A nanobody against mannose-1-phosphate guanylyltransferase

The target was mannose-1-phosphate guanylyltransferase from Bacteroidota, possibly a single domain of it.

Target sequence: MKPELKYIELKSGFGDTGPAWIGMAEFSKSGRTVYFNGKALKNSNAQGIAGNYYDIESGDEYWVSGIKKNGTDRHWAGGGKVMIDRNVVDLYLSLVDFNMLDKNRFDLVDILPTEKQKFAELENQKLN

Starting nanobody, numbered sequentially along the chain: QVQLVESGGGLVQPGGSLRLSCAASGSLSGMYETGWYRQAPGEQRESVASMYGNVYKEYADSVKGRFTISRDNAKNTVALQMNSLKPEDTAVYYCHAEKYRLDGDEDYWGQGTQVTVSS

Computed backbone of the complex, before any changes:
Amino acid sequence: MKPELKYIELKSGFGDTGPAWIGMAEFSKSGRTVYFNGKALKNSNAQGIAGNYYDIESGDEYWVSGIKKNGTDRHWAGGGKVMIDRNVVDLYLSLVDFNMLDKNRFDLVDILPTEKQKFAELENQKLN
Amino acid sequence: QVQLVESGGGLVQPGGSLRLSCAASGSLSGMYETGWYRQAPGEQRESVASMYGNVYKEYADSVKGRFTISRDNAKNTVALQMNSLKPEDTAVYYCHAEKYRLDGDEDYWGQGTQVTVSS
Repeated sequence: MKPELKYIELKSGFGDTGPAWIGMAEFSKSGRTVYFNGKALKNSNAQGIAGNYYDIESGDEYWVSGIKKNGTDRHWAGGGKVMIDRNVVDLYLSLVDFNMLDKNRFDLVDILPTEKQKFAELENQKLN
Repeated sequence: QVQLVESGGGLVQPGGSLRLSCAASGSLSGMYETGWYRQAPGEQRESVASMYGNVYKEYADSVKGRFTISRDNAKNTVALQMNSLKPEDTAVYYCHAEKYRLDGDEDYWGQGTQVTVSS
């Protein structure tokens, strides 16, 4: 499972104004779990109310998607800056149709790789 | 268009070390993947180590704990430190970079550098 650049937004409690990130995400072998920013987000299989993934520990719903070339990943009716991992800025700018980050729309952050091993038992409980 | 040039290959005894370096004509920090592959005579080319988005490092099981991939953004190079070398590590080592594209990924390969581990 190769890591992928994703847009990730917390939906529970926020609608379209919640915290949002752009960063590299890892995946489970099946592809159903996204590991990002210390969290394991499992695919809701279209059963979520506000998001397509949920945090397996908290139950909070998240929206997870690929990157749009025009930088409009957050819904236009929402607002707030998107936190982008400093380590992926050059990759992100290689994908979009602009060549610099607008400081009014983005904050630079540091996002550490997620330790996938800590979630292994929680993810596999459904299989048992 | 990106050109990749490897250096650092050679002959080394088992247990020894080598450091491979790959210089690039274009920015590596904008690549989805930068990494090292190897191919022994009569074998398929296999992934050795990869760095994704300057964030995640992945290694083949056969080299974990012995090989380390790193990137120097100021020099625009990617390196492979190879420790505790074994005869089965003998191969041509290739630098690789991959750029995202909507209609398929674009791959860049170096010419390769020979690593020979022999007593």

All structures and binding outcomes described here were computed, not measured.

The first trial combined two mutations in the binder, G30→A in CDR1 and Y52→Q in CDR2. G30 had made a backbone hydrogen bond to target S94, and Y52 had rested against target K2 and P3. The variant ranked far lower than the starting design, which remained the working design. It had no reliable pose. Glutamine may have been a poor substitute for a flat ring against proline, but the two mutations were not separated.

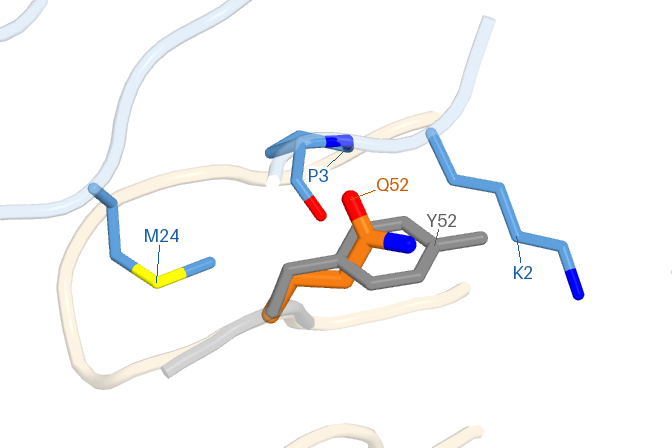
Y52→Q laid onto the earlier pose near target K2, P3 and M24, with the old side chain gray, the new one orange and target residues blue. The close-ups each come from a single predicted structure, whose polar contacts are dashed; the text goes by what most predictions agree on, which may be fewer bonds.

Trial 2 made Y32→L in CDR1, where the tyrosine had hydrogen-bonded to the backbone of target P3 and leaned on M24. By the model, the variant was much less likely to bind, and its placement became uncertain. Leucine has neither a ring nor a hydrogen-bonding side chain, and either loss could have mattered.

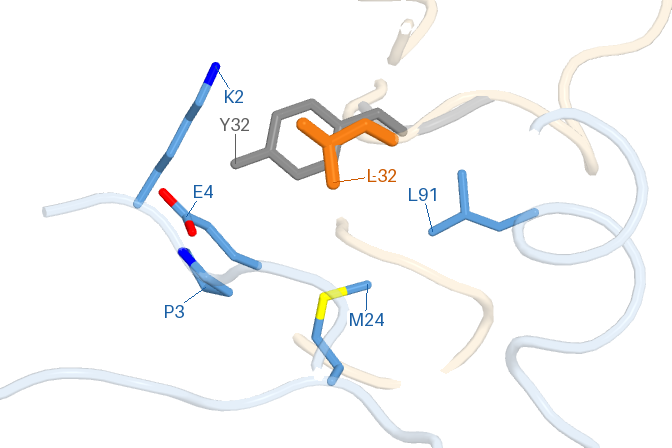
Y32→L with target K2, P3, E4, M24 and L91.

In trial 3, G53→A added a methyl group to a CDR2 glycine that had only grazed target M24, N87, V88 and L91. The ranking was essentially unchanged, and the mutation was not kept. A53 met M24 and binder V55 reached N87, but binder Y32 and V55 lost M24, and Y56 lost P3. Gains and losses apparently cancelled.

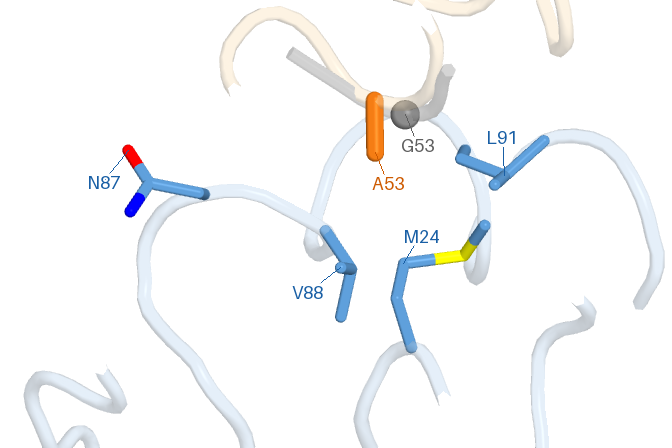
G53→A among target M24, N87, V88 and L91.

Trial 4 paired M31→R in CDR1 with N54→D in CDR2. The old residues had lightly brushed target L91 and N87, respectively. This design ranked far below the working design, with no dependable pose. Either new charge could have been costly, arginine beside a hydrophobic leucine or aspartate near a helix that already carried the acidic D90.

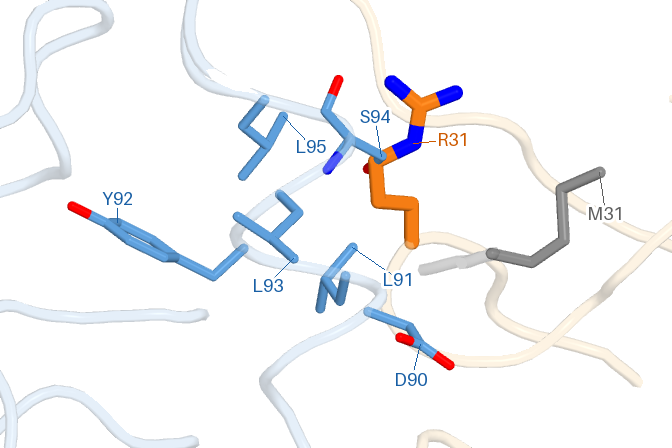
M31→R laid onto the earlier pose beside target D90, L91, S94 and L95.

Trial 5 made N54→Q, again at the marginal contact with target N87, together with Y100→F in CDR3. Y100 had hydrogen-bonded to target E4 and lain against L95. The ranking fell steeply, and the model could not settle on a complex. Both trials that replaced N54 had now fared badly, so the asparagine may have supported the shape of CDR2, although it was never changed alone.

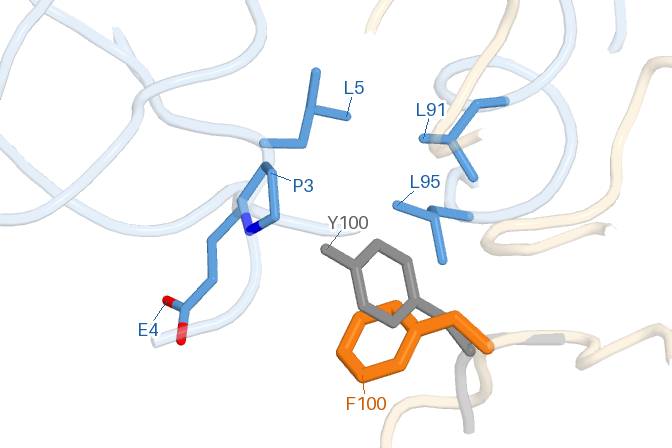
Y100→F with target P3, E4, L5, L91 and L95.

Trial 6 tested Y56→I in CDR2, replacing a ring that had spanned target P3, M24, E26 and P113. The model judged the variant far less likely to bind and could not place it with confidence. A shorter, branched side chain probably could not cover so broad a patch.

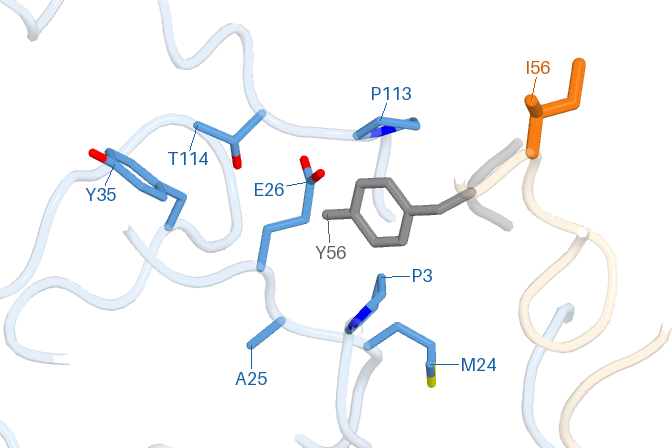
Y56→I laid onto the earlier pose near target P3, M24, E26 and P113.

Trial 7 joined V55→L in CDR2 to E98→W in CDR3. V55 had touched target M24, while E98 had no consistent partner on the target. The pair ranked much lower and yielded no trustworthy pose. Both side chains grew, so crowding at the interface or distortion of a loop was plausible.

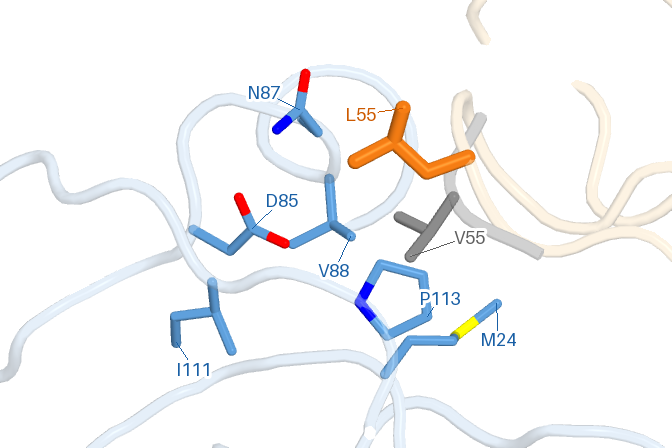
V55→L near target M24, N87, V88, I111 and P113.

In trial 8, Y52→L removed the ring beside target K2 and P3, and L102→Y replaced a CDR3 leucine that had contacted target K69. Binding was much less likely, by the model, and the pose was unresolved. As in trial 1, the loss of an aromatic residue at 52 was a candidate cause, but the new tyrosine could also have contributed.

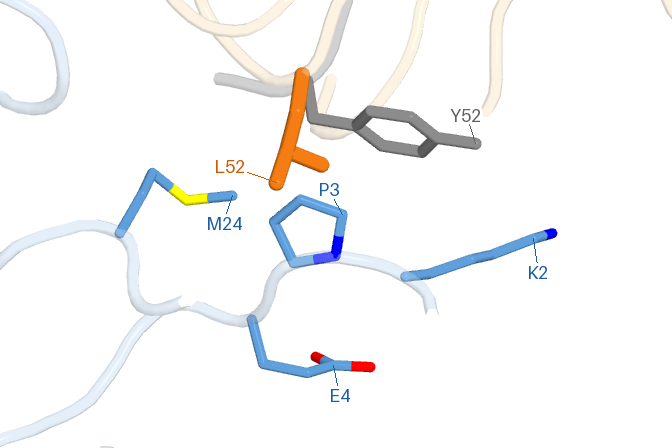
Y52→L laid onto the earlier pose with target K2, P3, E4 and M24.

Trial 9 combined G30→I, at the backbone hydrogen bond to target S94, with L102→F, at the contact with K69. The variant ranked higher and became the working design. I30 gave up the hydrogen bond but lay against D90 and S94, while F102 reached I67 and L95 as well as K69. Elsewhere, binder Y56 gained a hydrogen bond to the M24 backbone, and V55 lost touch with M24. Greater burial of nonpolar surface probably helped, though neither mutation could be credited alone. The room for isoleucine at 30 also cast suspicion on Y52→Q in trial 1.

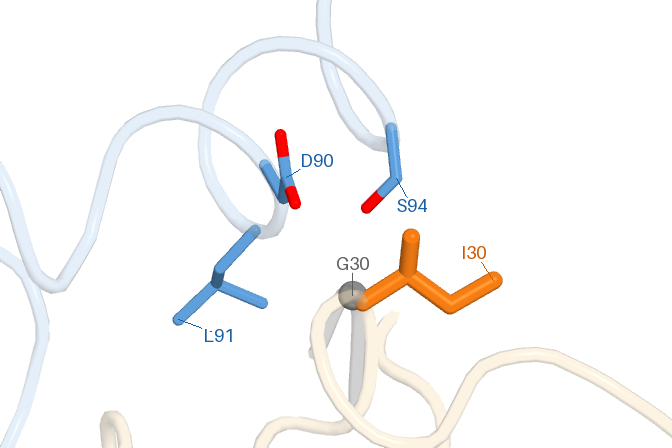
G30→I beside target D90, L91 and S94.

Trial 10 returned to G53→A, the glycine still lying at the fringe of target M24, N87, V88 and L91. This time the design ranked higher, and the alanine was carried forward. A53 again met M24, but no other contacts were lost. The methyl group seemed to fill a small gap, with a value that depended on the surrounding residues.

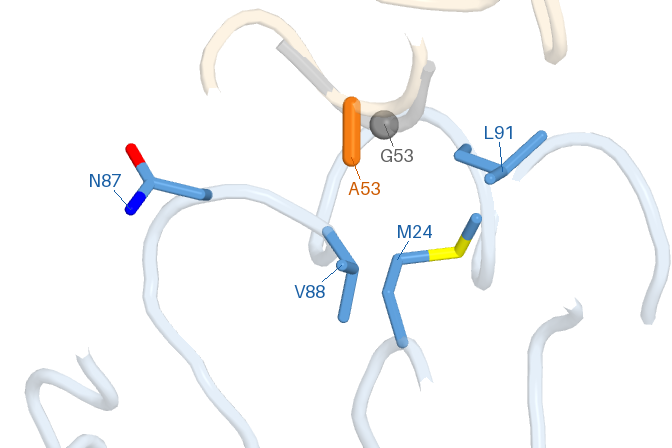
G53→A in the I30 and F102 background, with target M24, N87, V88 and L91.

Trial 11 made Y32→H, at the tyrosine that bonded to the backbone of target P3 and touched M24. The variant ranked about level with the working design and was not adopted. H32 kept the hydrogen bond and contacted K2 instead of M24. A salt bridge formed between binder E98 and target K2, along with a backbone hydrogen bond from binder S29 to L91 and a restored bond from binder Y100 to E4, all without net benefit. The contrast with leucine suggested that position 32 needed a ring able to hydrogen-bond.

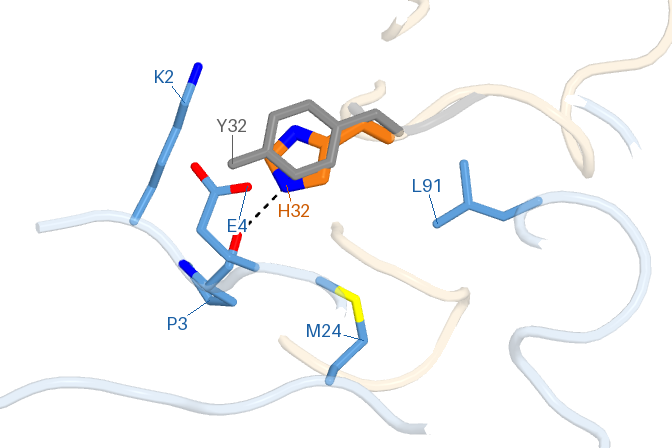
Y32→H with target K2, P3, E4, M24 and L91.

In trial 12, Y52→D alone replaced the ring against target K2 and P3. The design dropped far down the ranking and lacked a credible pose. Any attraction to the lysine apparently could not make up for the lost aromatic surface, in keeping with the glutamine and leucine variants.

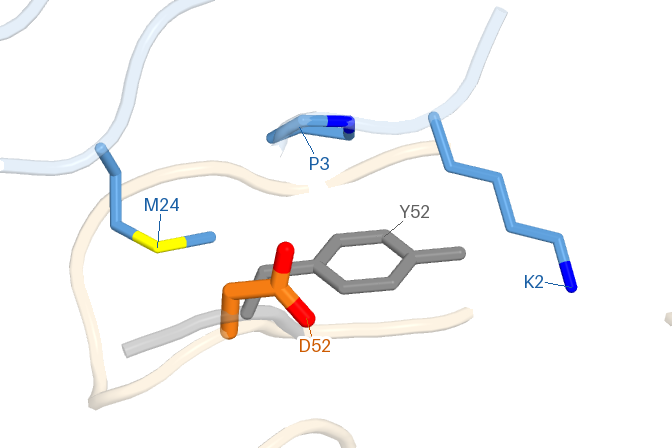
Y52→D laid onto the earlier pose near target K2, P3 and M24.

Trial 13 made Y100→L. In the working design, the tyrosine touched target L95 but no longer bonded to E4. By the model, the variant was more likely to bind, and it became the working design. L100 kept the L95 contact. The contacts alone did not explain the gain, though a compact aliphatic group may have fitted better against the target leucine. The dispensable hydroxyl also made N54→Q the likelier cause of the result in trial 5.

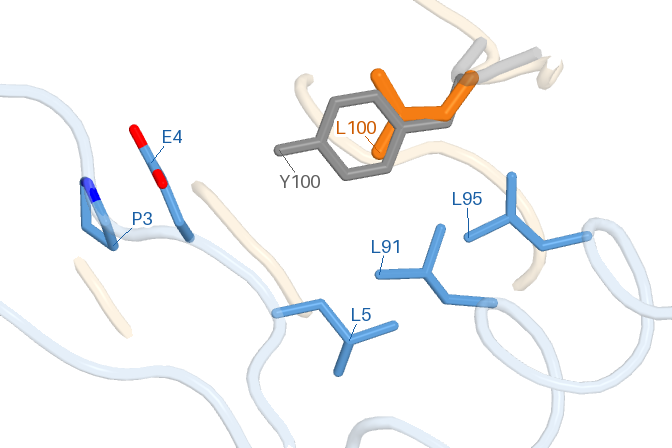
Y100→L near target P3, E4, L5, L91 and L95.

Trial 14 tried Y52→W at the contact with target K2 and P3. The ranking hardly moved, and tyrosine stayed. W52 held both partners and extended to M24, and binder Y32 reached L91, but A53 lost M24 and V55 lost N87. The larger ring seemed to meet the need for an aromatic face while displacing its neighbours.

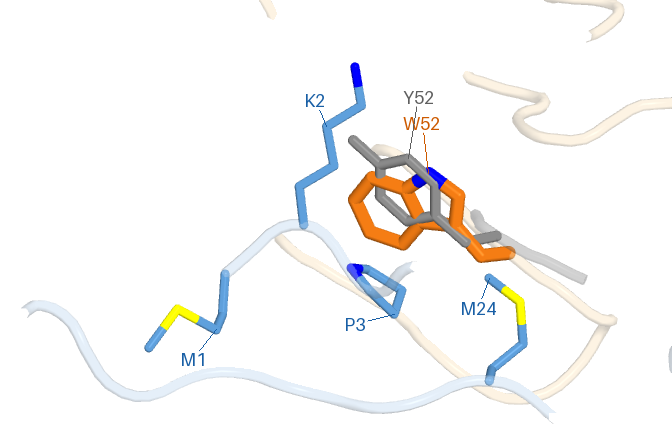
Y52→W with target M1, K2, P3 and M24.

Trial 15 combined S29→P in CDR1 with F102→L. S29 had touched and hydrogen-bonded to target D90, and F102 had lain against I67, K68, K69 and L95. The variant ranked far lower, with no well-defined complex. Leucine at 102 had been compatible with the starting pose, so suspicion fell more on proline, which removes the serine hydroxyl and constrains the backbone. The smaller side chain at 102 may have added to the loss.

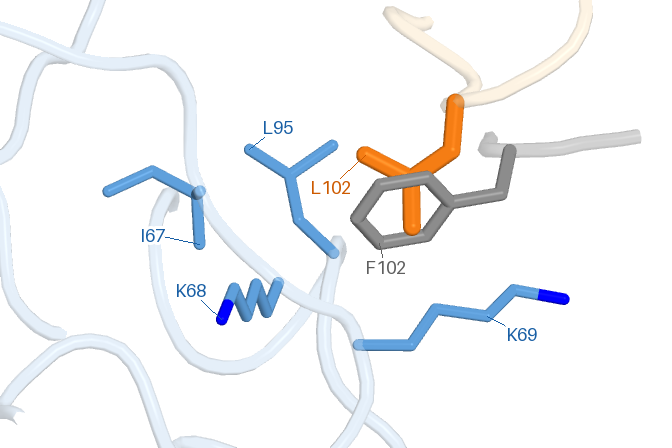
F102→L beside target I67, K68, K69 and L95.

Trial 16 made K99→R at a CDR3 position with no lasting target contact. The model found the variant about as likely to bind as the working design, and lysine was retained. R99 only skimmed target S94, probably too lightly to matter.

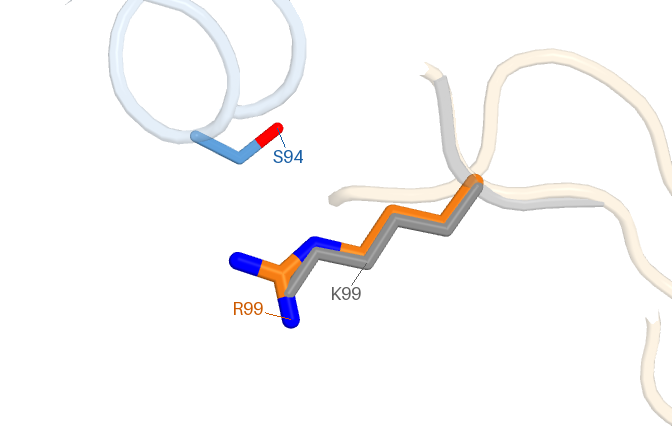
K99→R near target S94.

The best design was the one from trial 13, carrying G30→I, G53→A, Y100→L and L102→F. It ranked far higher than the starting design and had a confidently predicted interface.

Final sequence: QVQLVESGGGLVQPGGSLRLSCAASGSLSIMYETGWYRQAPGEQRESVASMYANVYKEYADSVKGRFTISRDNAKNTVALQMNSLKPEDTAVYYCHAEKLRFDGDEDYWGQGTQVTVSS

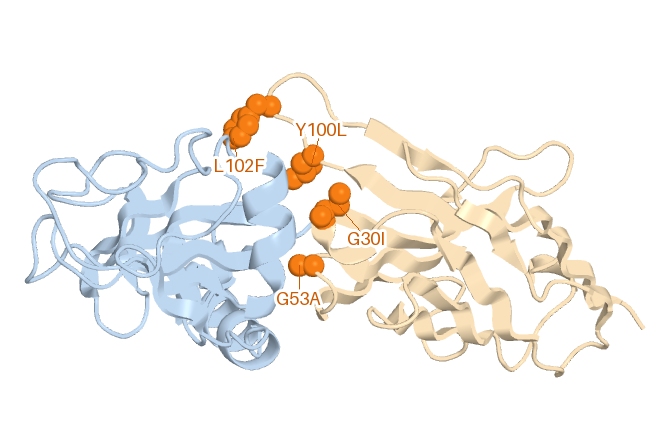
The final complex, with the target pale blue, the binder pale orange and the side chains that differ from the start as orange spheres.

The predictions favored a binder that set rings around target P3 and M24. Binder position 32 suited tyrosine or histidine, each bonding to the P3 backbone. Position 52 suited tyrosine or tryptophan against K2 and P3, and Y56 covered P3, M24, E26 and P113 while bonding to the M24 backbone. Between these rings, a small alanine at 53 met M24, and V55 touched N87 and P113.

Along the target helix from D90 to L95 and the loop from I67 to K69, the predictions favored mainly nonpolar side chains: isoleucine at binder position 30 against D90 and S94, leucine at 100 against L95, and phenylalanine at 102 bridging helix and loop. Binder S29 supplied a hydrogen bond to D90, whereas the bond from position 100 to E4 was expendable.

The clearest substitutions to avoid were leucine at 32, aspartate at 52 and isoleucine at 56, each of which removed a ring. Other nonaromatic residues at 52, proline at 29, arginine at 31, replacement of N54, and added bulk at 55 or 98 were also disfavored, though only on the evidence of paired mutations.